Side-chain swaps in a nanobody against an ArnR1-like protein

The target was the ArnR1-like winged helix-turn-helix domain-containing protein from Nitrososphaerota.

Target sequence: MFEPSGAIERSVMGWGNRGWVEIIEFILETCIQGALKTHIMYKCNLNSKQITQYVDFLIGCKLLDGKPESRRSKRHIYKTTELGKRYISAYKQLYDIFN

Starting nanobody, numbered sequentially along the chain: QVQLVESGGGVVQPGRSLRLSCAASGFTIIFNLMGWYRQAPGKQRELVASIIVLVGIPYYADSVKGRFTISRDNSKNTMYLQMNSLKPEDTAVYYCAKIKDPLSLNTADVWGQGTQVTVSS

The two are predicted to dock like this:
């Protein structure tokens, strides 16, 4: 379970979907130096299906990159792209403004 | 009250352009995944484009890549869809939506009323 850091008790005033915004930020931070799927699952407290869906979304948006750990490995190393690092920075800056 | 209001639809000839607007009230778009969907008669509603508003990163359906551009103006709490090189196949009711999360692109929390776009020769 991740800490709801900076969680703001808001109704529908634009904070209703902060859960996935924070989850994406946390995944991207976890993957800055590269991370295996199991490491992301553990750190983010998400099940395997959820992590696969988030990772696929982030790769599709070019915020995350995935490579086989080795040529014959079924495991992938996921690493945050430069665009993904911009997401992290933008999130932190805007979060500070609204807090 | 949470609301999305579309505008900018109309009847145009093939090859022409339209710009749709989606004004949001009752919530801020900046921390949301926002999208444009369309529904042609007898077809299921389909995602046309979406945007991670925080960073302005877009996604486009293959059928509209290179022709449509999604954008936003955070100061006006408004999202846009610039539709260039329109084809008859683009004829549909276009809806803006607040997408629940990136794991469920067919599930929106808020829908606009829709605006008709008709492309006919």
């Amino acid at each position: 379970m991740f800490e709801p850091s900076g969680a703001i008790e808001r109704s529908v005033m634009g904070w209703g979907n902060r859960g996935w915004v924070e989850i994406i930020e946390f995944i991207l931070e976890t993957c800055i130096q590269g991370a295996l799927k199991t490491h992301i699952m553990y750190k983010c407290n998400l099940n395997s299906k959820q992590i696969t869906q988030y990772v696929d979304f982030l790769i599709g948006c070019k915020l995350l990159d995935g490579k086989p750990e080795s040529r014959r490995s079924k495991r992938h190393i996921y690493k945050t792209t430069e665009l993904g690092k911009r997401y992290i920075s933008a999130y932190k800056q805007l979060y500070d403004i609204f807090n | 009250q949470v609301q999305l209001v579309e505008s900018g639809g109309g009847v145009v000839q093939p090859g022409r352009s339209l710009r749709l607007s989606c004004a949001a009230s009752g919530f801020t778009i900046i921390f949301n995944l926002m999208g444009w969907y369309r529904q042609a008669p007898g077809k299921q509603r389909e995602l046309v484009a979406s945007i991670i508003v925080l960073v302005g990163i877009p996604y486009y359906a293959d059928s509209v890549k290179g022709r449509f551009t999604i954008s936003r103006d955070n100061s006006k709490n408004t999202m846009y869809l610039q539709m260039n090189s329109l084809k008859p196949e683009d004829t549909a009711v276009y809806y803006c939506a607040k997408i629940k999360d990136p794991l469920s692109l067919n599930t929106a929390d808020v829908w606009g009323q829709g605006t008709q776009v008709t492309v006919s020769s």

All structures and binding outcomes described here were computed rather than measured.

Design 1. The swap T28->Y, in the nanobody's CDR1, was predicted to be neutral. Neither threonine nor the much larger tyrosine kept a lasting contact with the target, so the ring apparently had nothing to contribute. The starting design remained the running best.

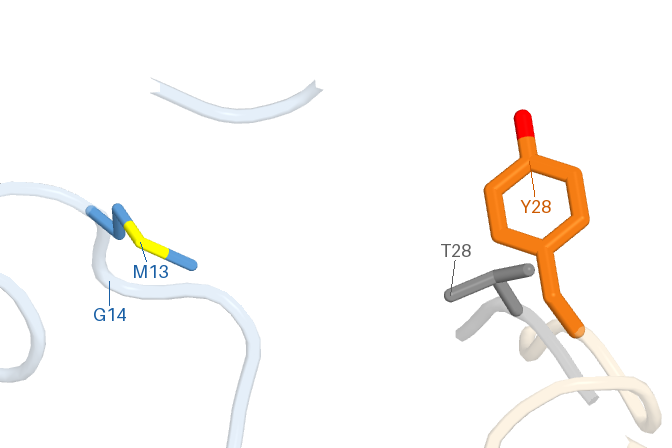
T28->Y near target M13 and G14, with the old side chain in gray, the new one in orange and target residues in blue. Each close-up shows one of several predicted models, with close polar atoms joined by dashes; the discussion ignores those that don't recur across predictions.

Design 2. Next door, F27->W was predicted to be tolerated, with no gain, and was not kept. Neither aromatic ring settled against the target. Binder F31 picked up a contact with target M13, but that brought no clear advantage.

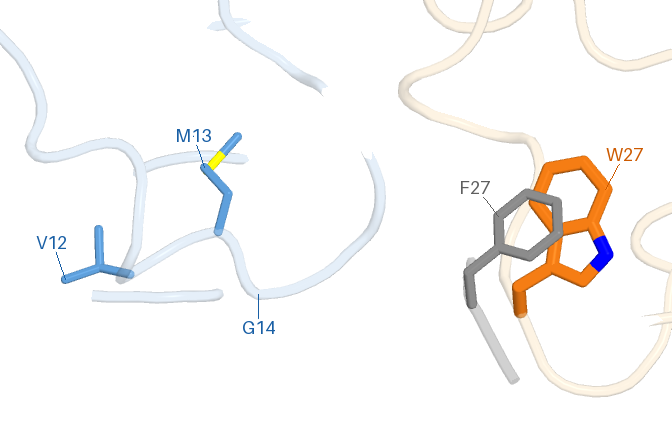
F27->W, shown with target V12, M13 and G14.

Design 3. In CDR2, V55->A was predicted to be strongly beneficial. Alanine lay against target Y87, as valine had, and the new contacts arose elsewhere: binder I52 reached target W20, binder I57 reached target Y87, and binder Y59 met target G60. Removing two methyl groups may have let the loop settle more closely in this particular sequence. This design became the running best.

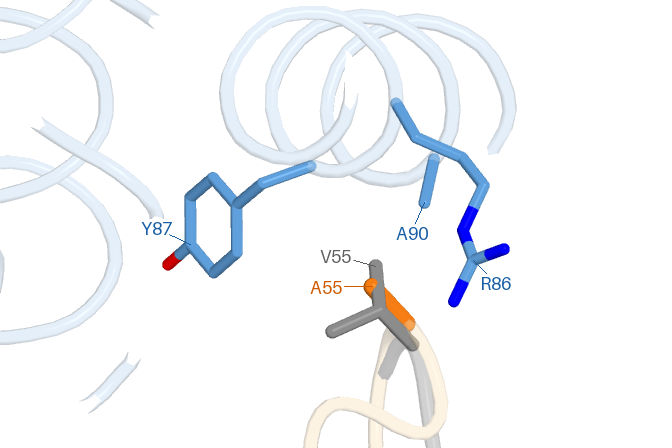
V55->A beside target R86, Y87 and A90.

Design 4. The prediction for K98->R in CDR3 was deleterious, and lysine stayed. Lysine had only grazed target N17, and arginine held no steady contact. Elsewhere, binder L33 lost target F57 and binder Y59 lost target G60. Since the charge was conserved, the bulkier guanidinium group may have disturbed the neighboring loops.

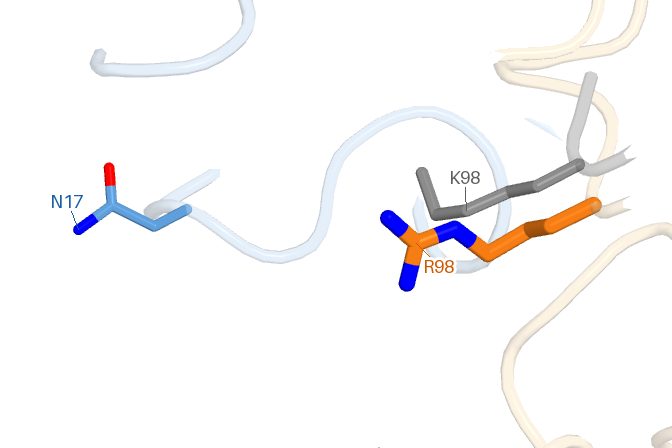
K98->R, shown with target N17.

Design 5. The CDR2 swap P58->Y was predicted to be severely damaging and was dropped. Proline had only brushed target C61, yet with tyrosine the nanobody could not be placed reliably on the target, leaving no contacts to compare. Proline restricts the backbone, so its role may have been to shape the loop.

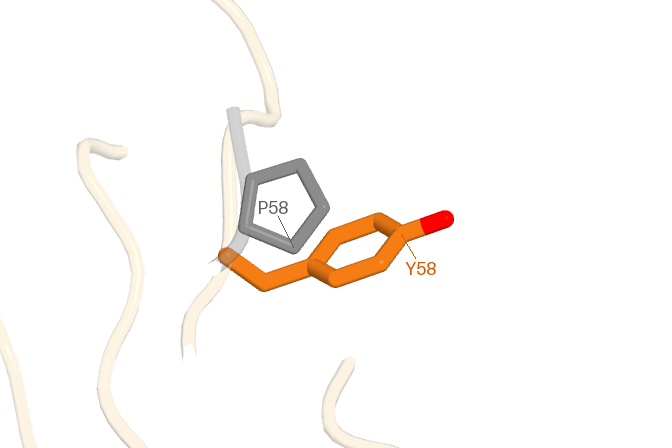
P58->Y, with no target residue near enough to be drawn.

Design 6. In CDR3, L103->F was predicted to be deleterious, so leucine was retained. Both side chains rested on target Q53 and Y54. With phenylalanine, however, binder L33 and L105 came away from target F57, and binder Y59 from target G60. The rigid ring seemed to fit locally at the expense of the surrounding interface.

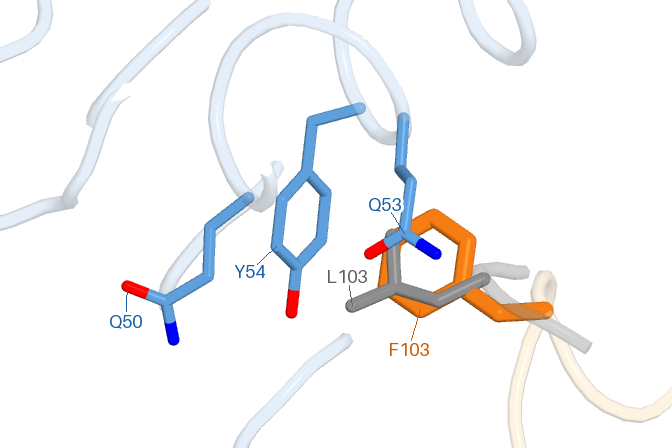
L103->F beside target Q50, Q53 and Y54.

Design 7. Back in CDR1, T28->L was predicted to be damaging and was set aside. In the running best, threonine now lay against target M13, whereas leucine only skimmed it. Greater hydrophobicity therefore did not bring closer packing, although so small a contact change may not be the whole explanation.

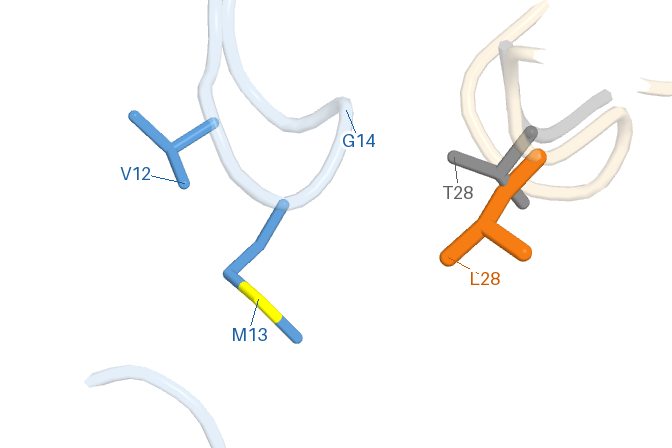
T28->L near target V12, M13 and G14.

Design 8. Shortening a CDR2 side chain with I57->V was predicted to be deleterious. Isoleucine had spanned target L63, L83 and Y87. Valine kept both leucines and met target C61, but no longer reached Y87, which suggested that the longer side chain fitted this hydrophobic patch better. Isoleucine stayed.

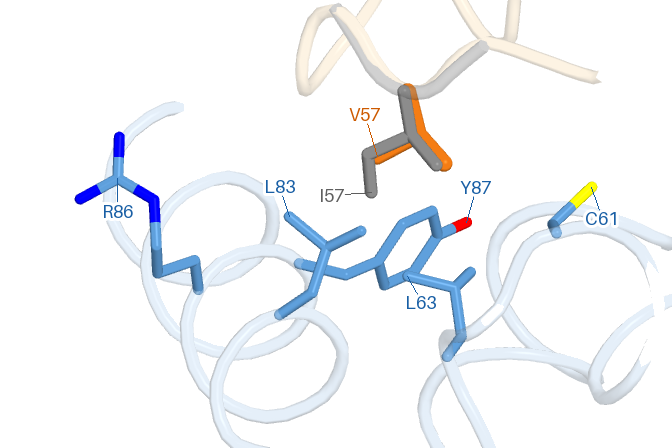
I57->V among target C61, L63, L83, R86 and Y87.

Design 9. L103->H was predicted to be highly deleterious and was discarded. Leucine had sat against target Q53 and Y54, while histidine gave no trustworthy model of the complex. Taken with the phenylalanine result, this suggested a site suited to an aliphatic side chain, where a ring fitted poorly and a polar ring worse still.

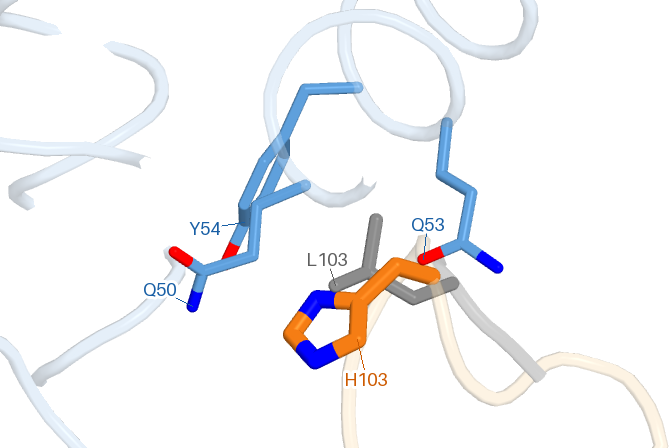
L103->H, shown with target Q50, Q53 and Y54.

Design 10. The swap Y59->Q in CDR2 was predicted to be advantageous. Tyrosine had rested on target G60, and glutamine extended that contact to target C61. Glycine leaves the helix backbone exposed, and a slim, flexible side chain may follow such a surface better than a broad ring. Q59 joined A55 in the running best.

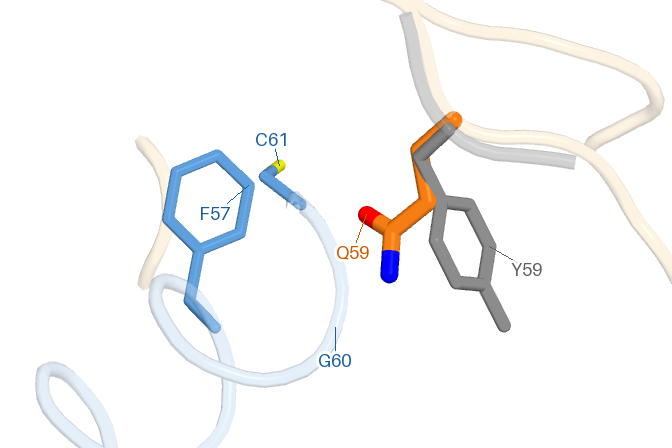
Y59->Q beside target F57, G60 and C61.

Design 11. For F31->V in CDR1, the predicted effect was neutral. Phenylalanine had leaned on target L94 and F98, whereas valine lay against target W15. One hydrophobic contact may have compensated for the others, or the ring may have contributed little to begin with. The running best was unchanged.

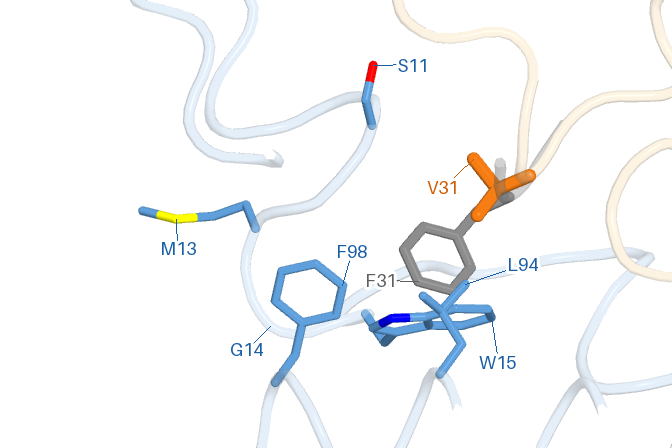
F31->V with target S11, M13, G14, W15, L94 and F98.

Design 12. Removing a CDR2 side chain with L54->G was predicted to be severely damaging. Leucine had nestled among target Y87, A90, Y91 and L94, along one face of a helix, and glycine held none of them. The nanobody shifted, with binder A55 and I57 both losing target Y87 and I57 meeting target C61. Leucine thus appeared to be a hydrophobic anchor, though glycine's flexibility could also have loosened the loop. L54 was retained.

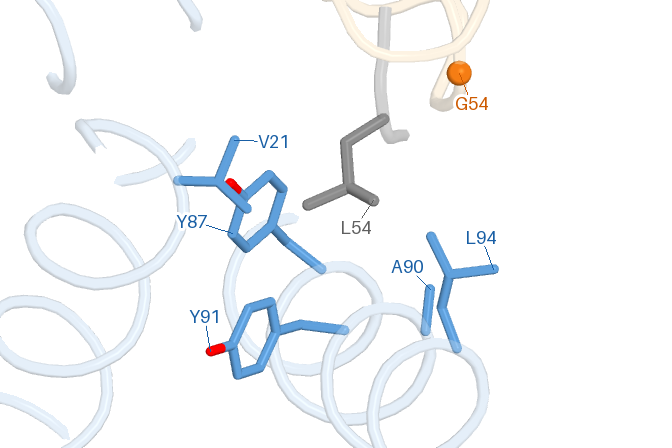
L54->G among target V21, Y87, A90, Y91 and L94.

Design 13. I57->Y was predicted to be damaging and was not carried forward. Tyrosine abandoned target L63, L83 and Y87 for target C61 and K62, forming a backbone-to-backbone hydrogen bond with C61. Binder K100 also gained a backbone hydrogen bond to target W20, while binder L105 lost target F57. The new bonds apparently could not repay the lost hydrophobic packing.

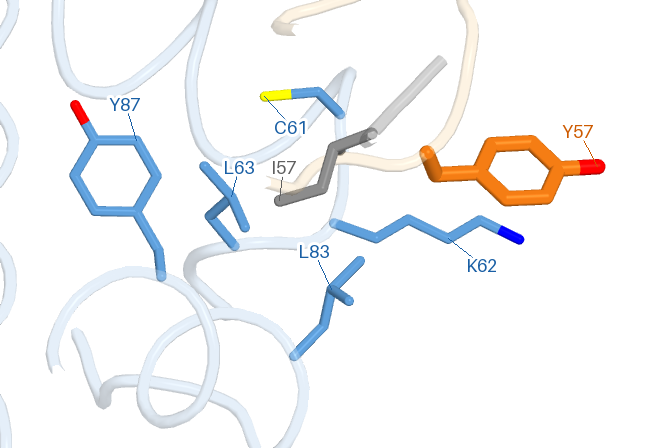
I57->Y with target C61, K62, L63, L83 and Y87.

Design 14. In CDR1, N32->H was predicted to be tolerated, without benefit. Asparagine and histidine each made only glancing contact with target W20, consistent with a position at the margin of the interface. Asparagine stayed in the running best.

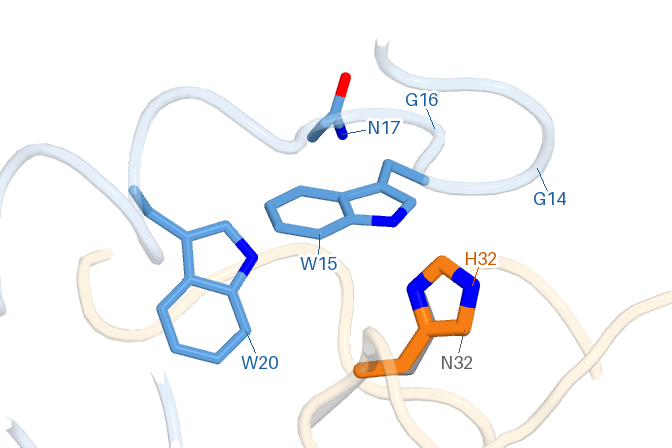
N32->H near target G14, W15, G16, N17 and W20.

Design 15. Introducing a charge with F31->D was predicted to be beneficial. Aspartate gave up the ring's packing on target L94 and F98 and only brushed target W20, V21 and L94, so the contacts did not explain the gain. As with valine, the result implied that this position had no need of a large hydrophobic group. D31 was carried into the running best.

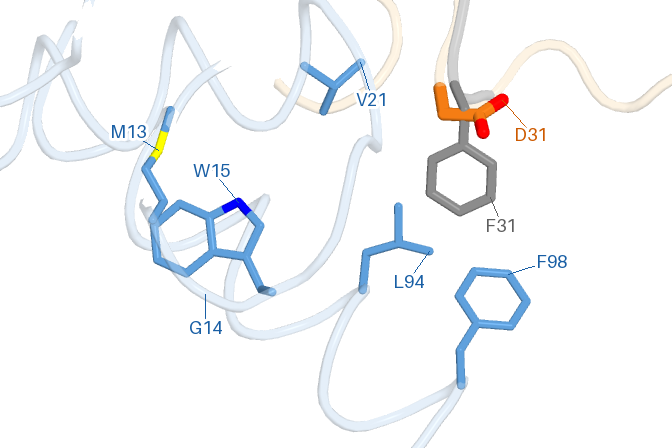
F31->D with target M13, G14, W15, V21, L94 and F98.

Design 16. The reversal A55->V was predicted to be neutral, and alanine was kept. Either residue lay against target Y87. With valine, binder I52 traded target W20 for C61 and binder I57 lost target Y87, undoing some gains of design 3 at no evident cost. Those contacts alone therefore could not account for the earlier outcomes, and alanine's advantage may have depended on the surrounding sequence, which now included Q59 and D31.

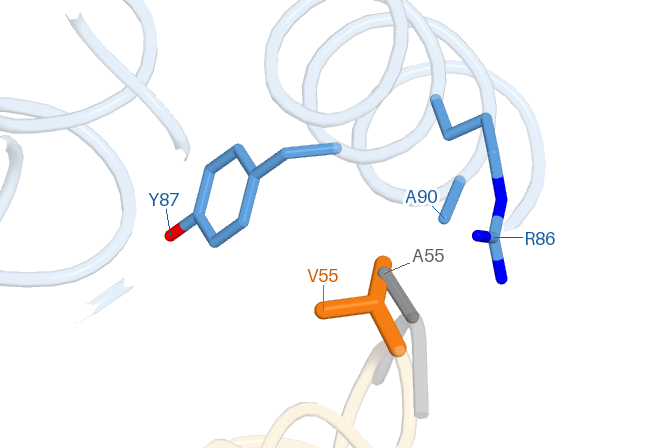
A55->V beside target R86, Y87 and A90.

Design 17. The CDR3 swap L105->I was predicted to be neutral and was not adopted. Leucine only grazed target F57 in the running best, and its isomer made no lasting contact, so there was probably little to lose.

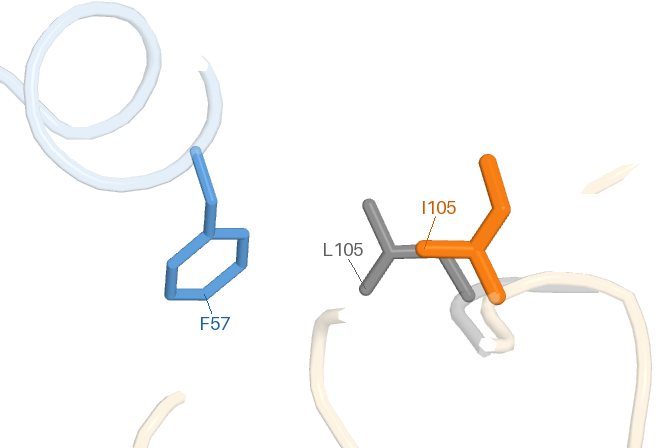
L105->I, shown with target F57.

The best overall was design 15, which combined F31->D, V55->A and Y59->Q. It was predicted to bind far better than the starting nanobody, and its interface was modelled with confidence.

Final sequence: QVQLVESGGGVVQPGRSLRLSCAASGFTIIDNLMGWYRQAPGKQRELVASIIVLAGIPQYADSVKGRFTISRDNSKNTMYLQMNSLKPEDTAVYYCAKIKDPLSLNTADVWGQGTQVTVSS

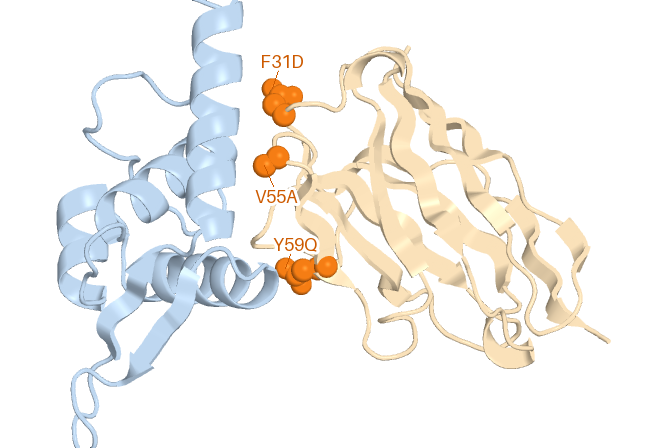
The whole final complex, with the target in pale blue, the binder in pale orange and the side chains that differ from the start as orange spheres.

Against this target, the predictions favored a largely hydrophobic interface with closely fitted side chains. In CDR2, binder L54 sat on the target helix bearing Y87, A90, Y91 and L94, and binder I57 bridged target L63, L83 and Y87. In CDR3, leucine at 103 suited target Q53 and Y54 better than either ring tried. Binder L33, I52 and P102 covered target W20 and F57, binder D101 also met W20, and binder I30 met target L94, although no swap tested these positions.

Around that core, the predictions favored smaller or more polar binder residues: glutamine at 59, aspartate at 31 and alanine at 55, the last mattering greatly in the starting sequence and little in the final one. They argued against stripping the side chain from 54, shortening 57, placing aromatic rings at 57, 58 or 103, and introducing leucine at 28 or arginine at 98.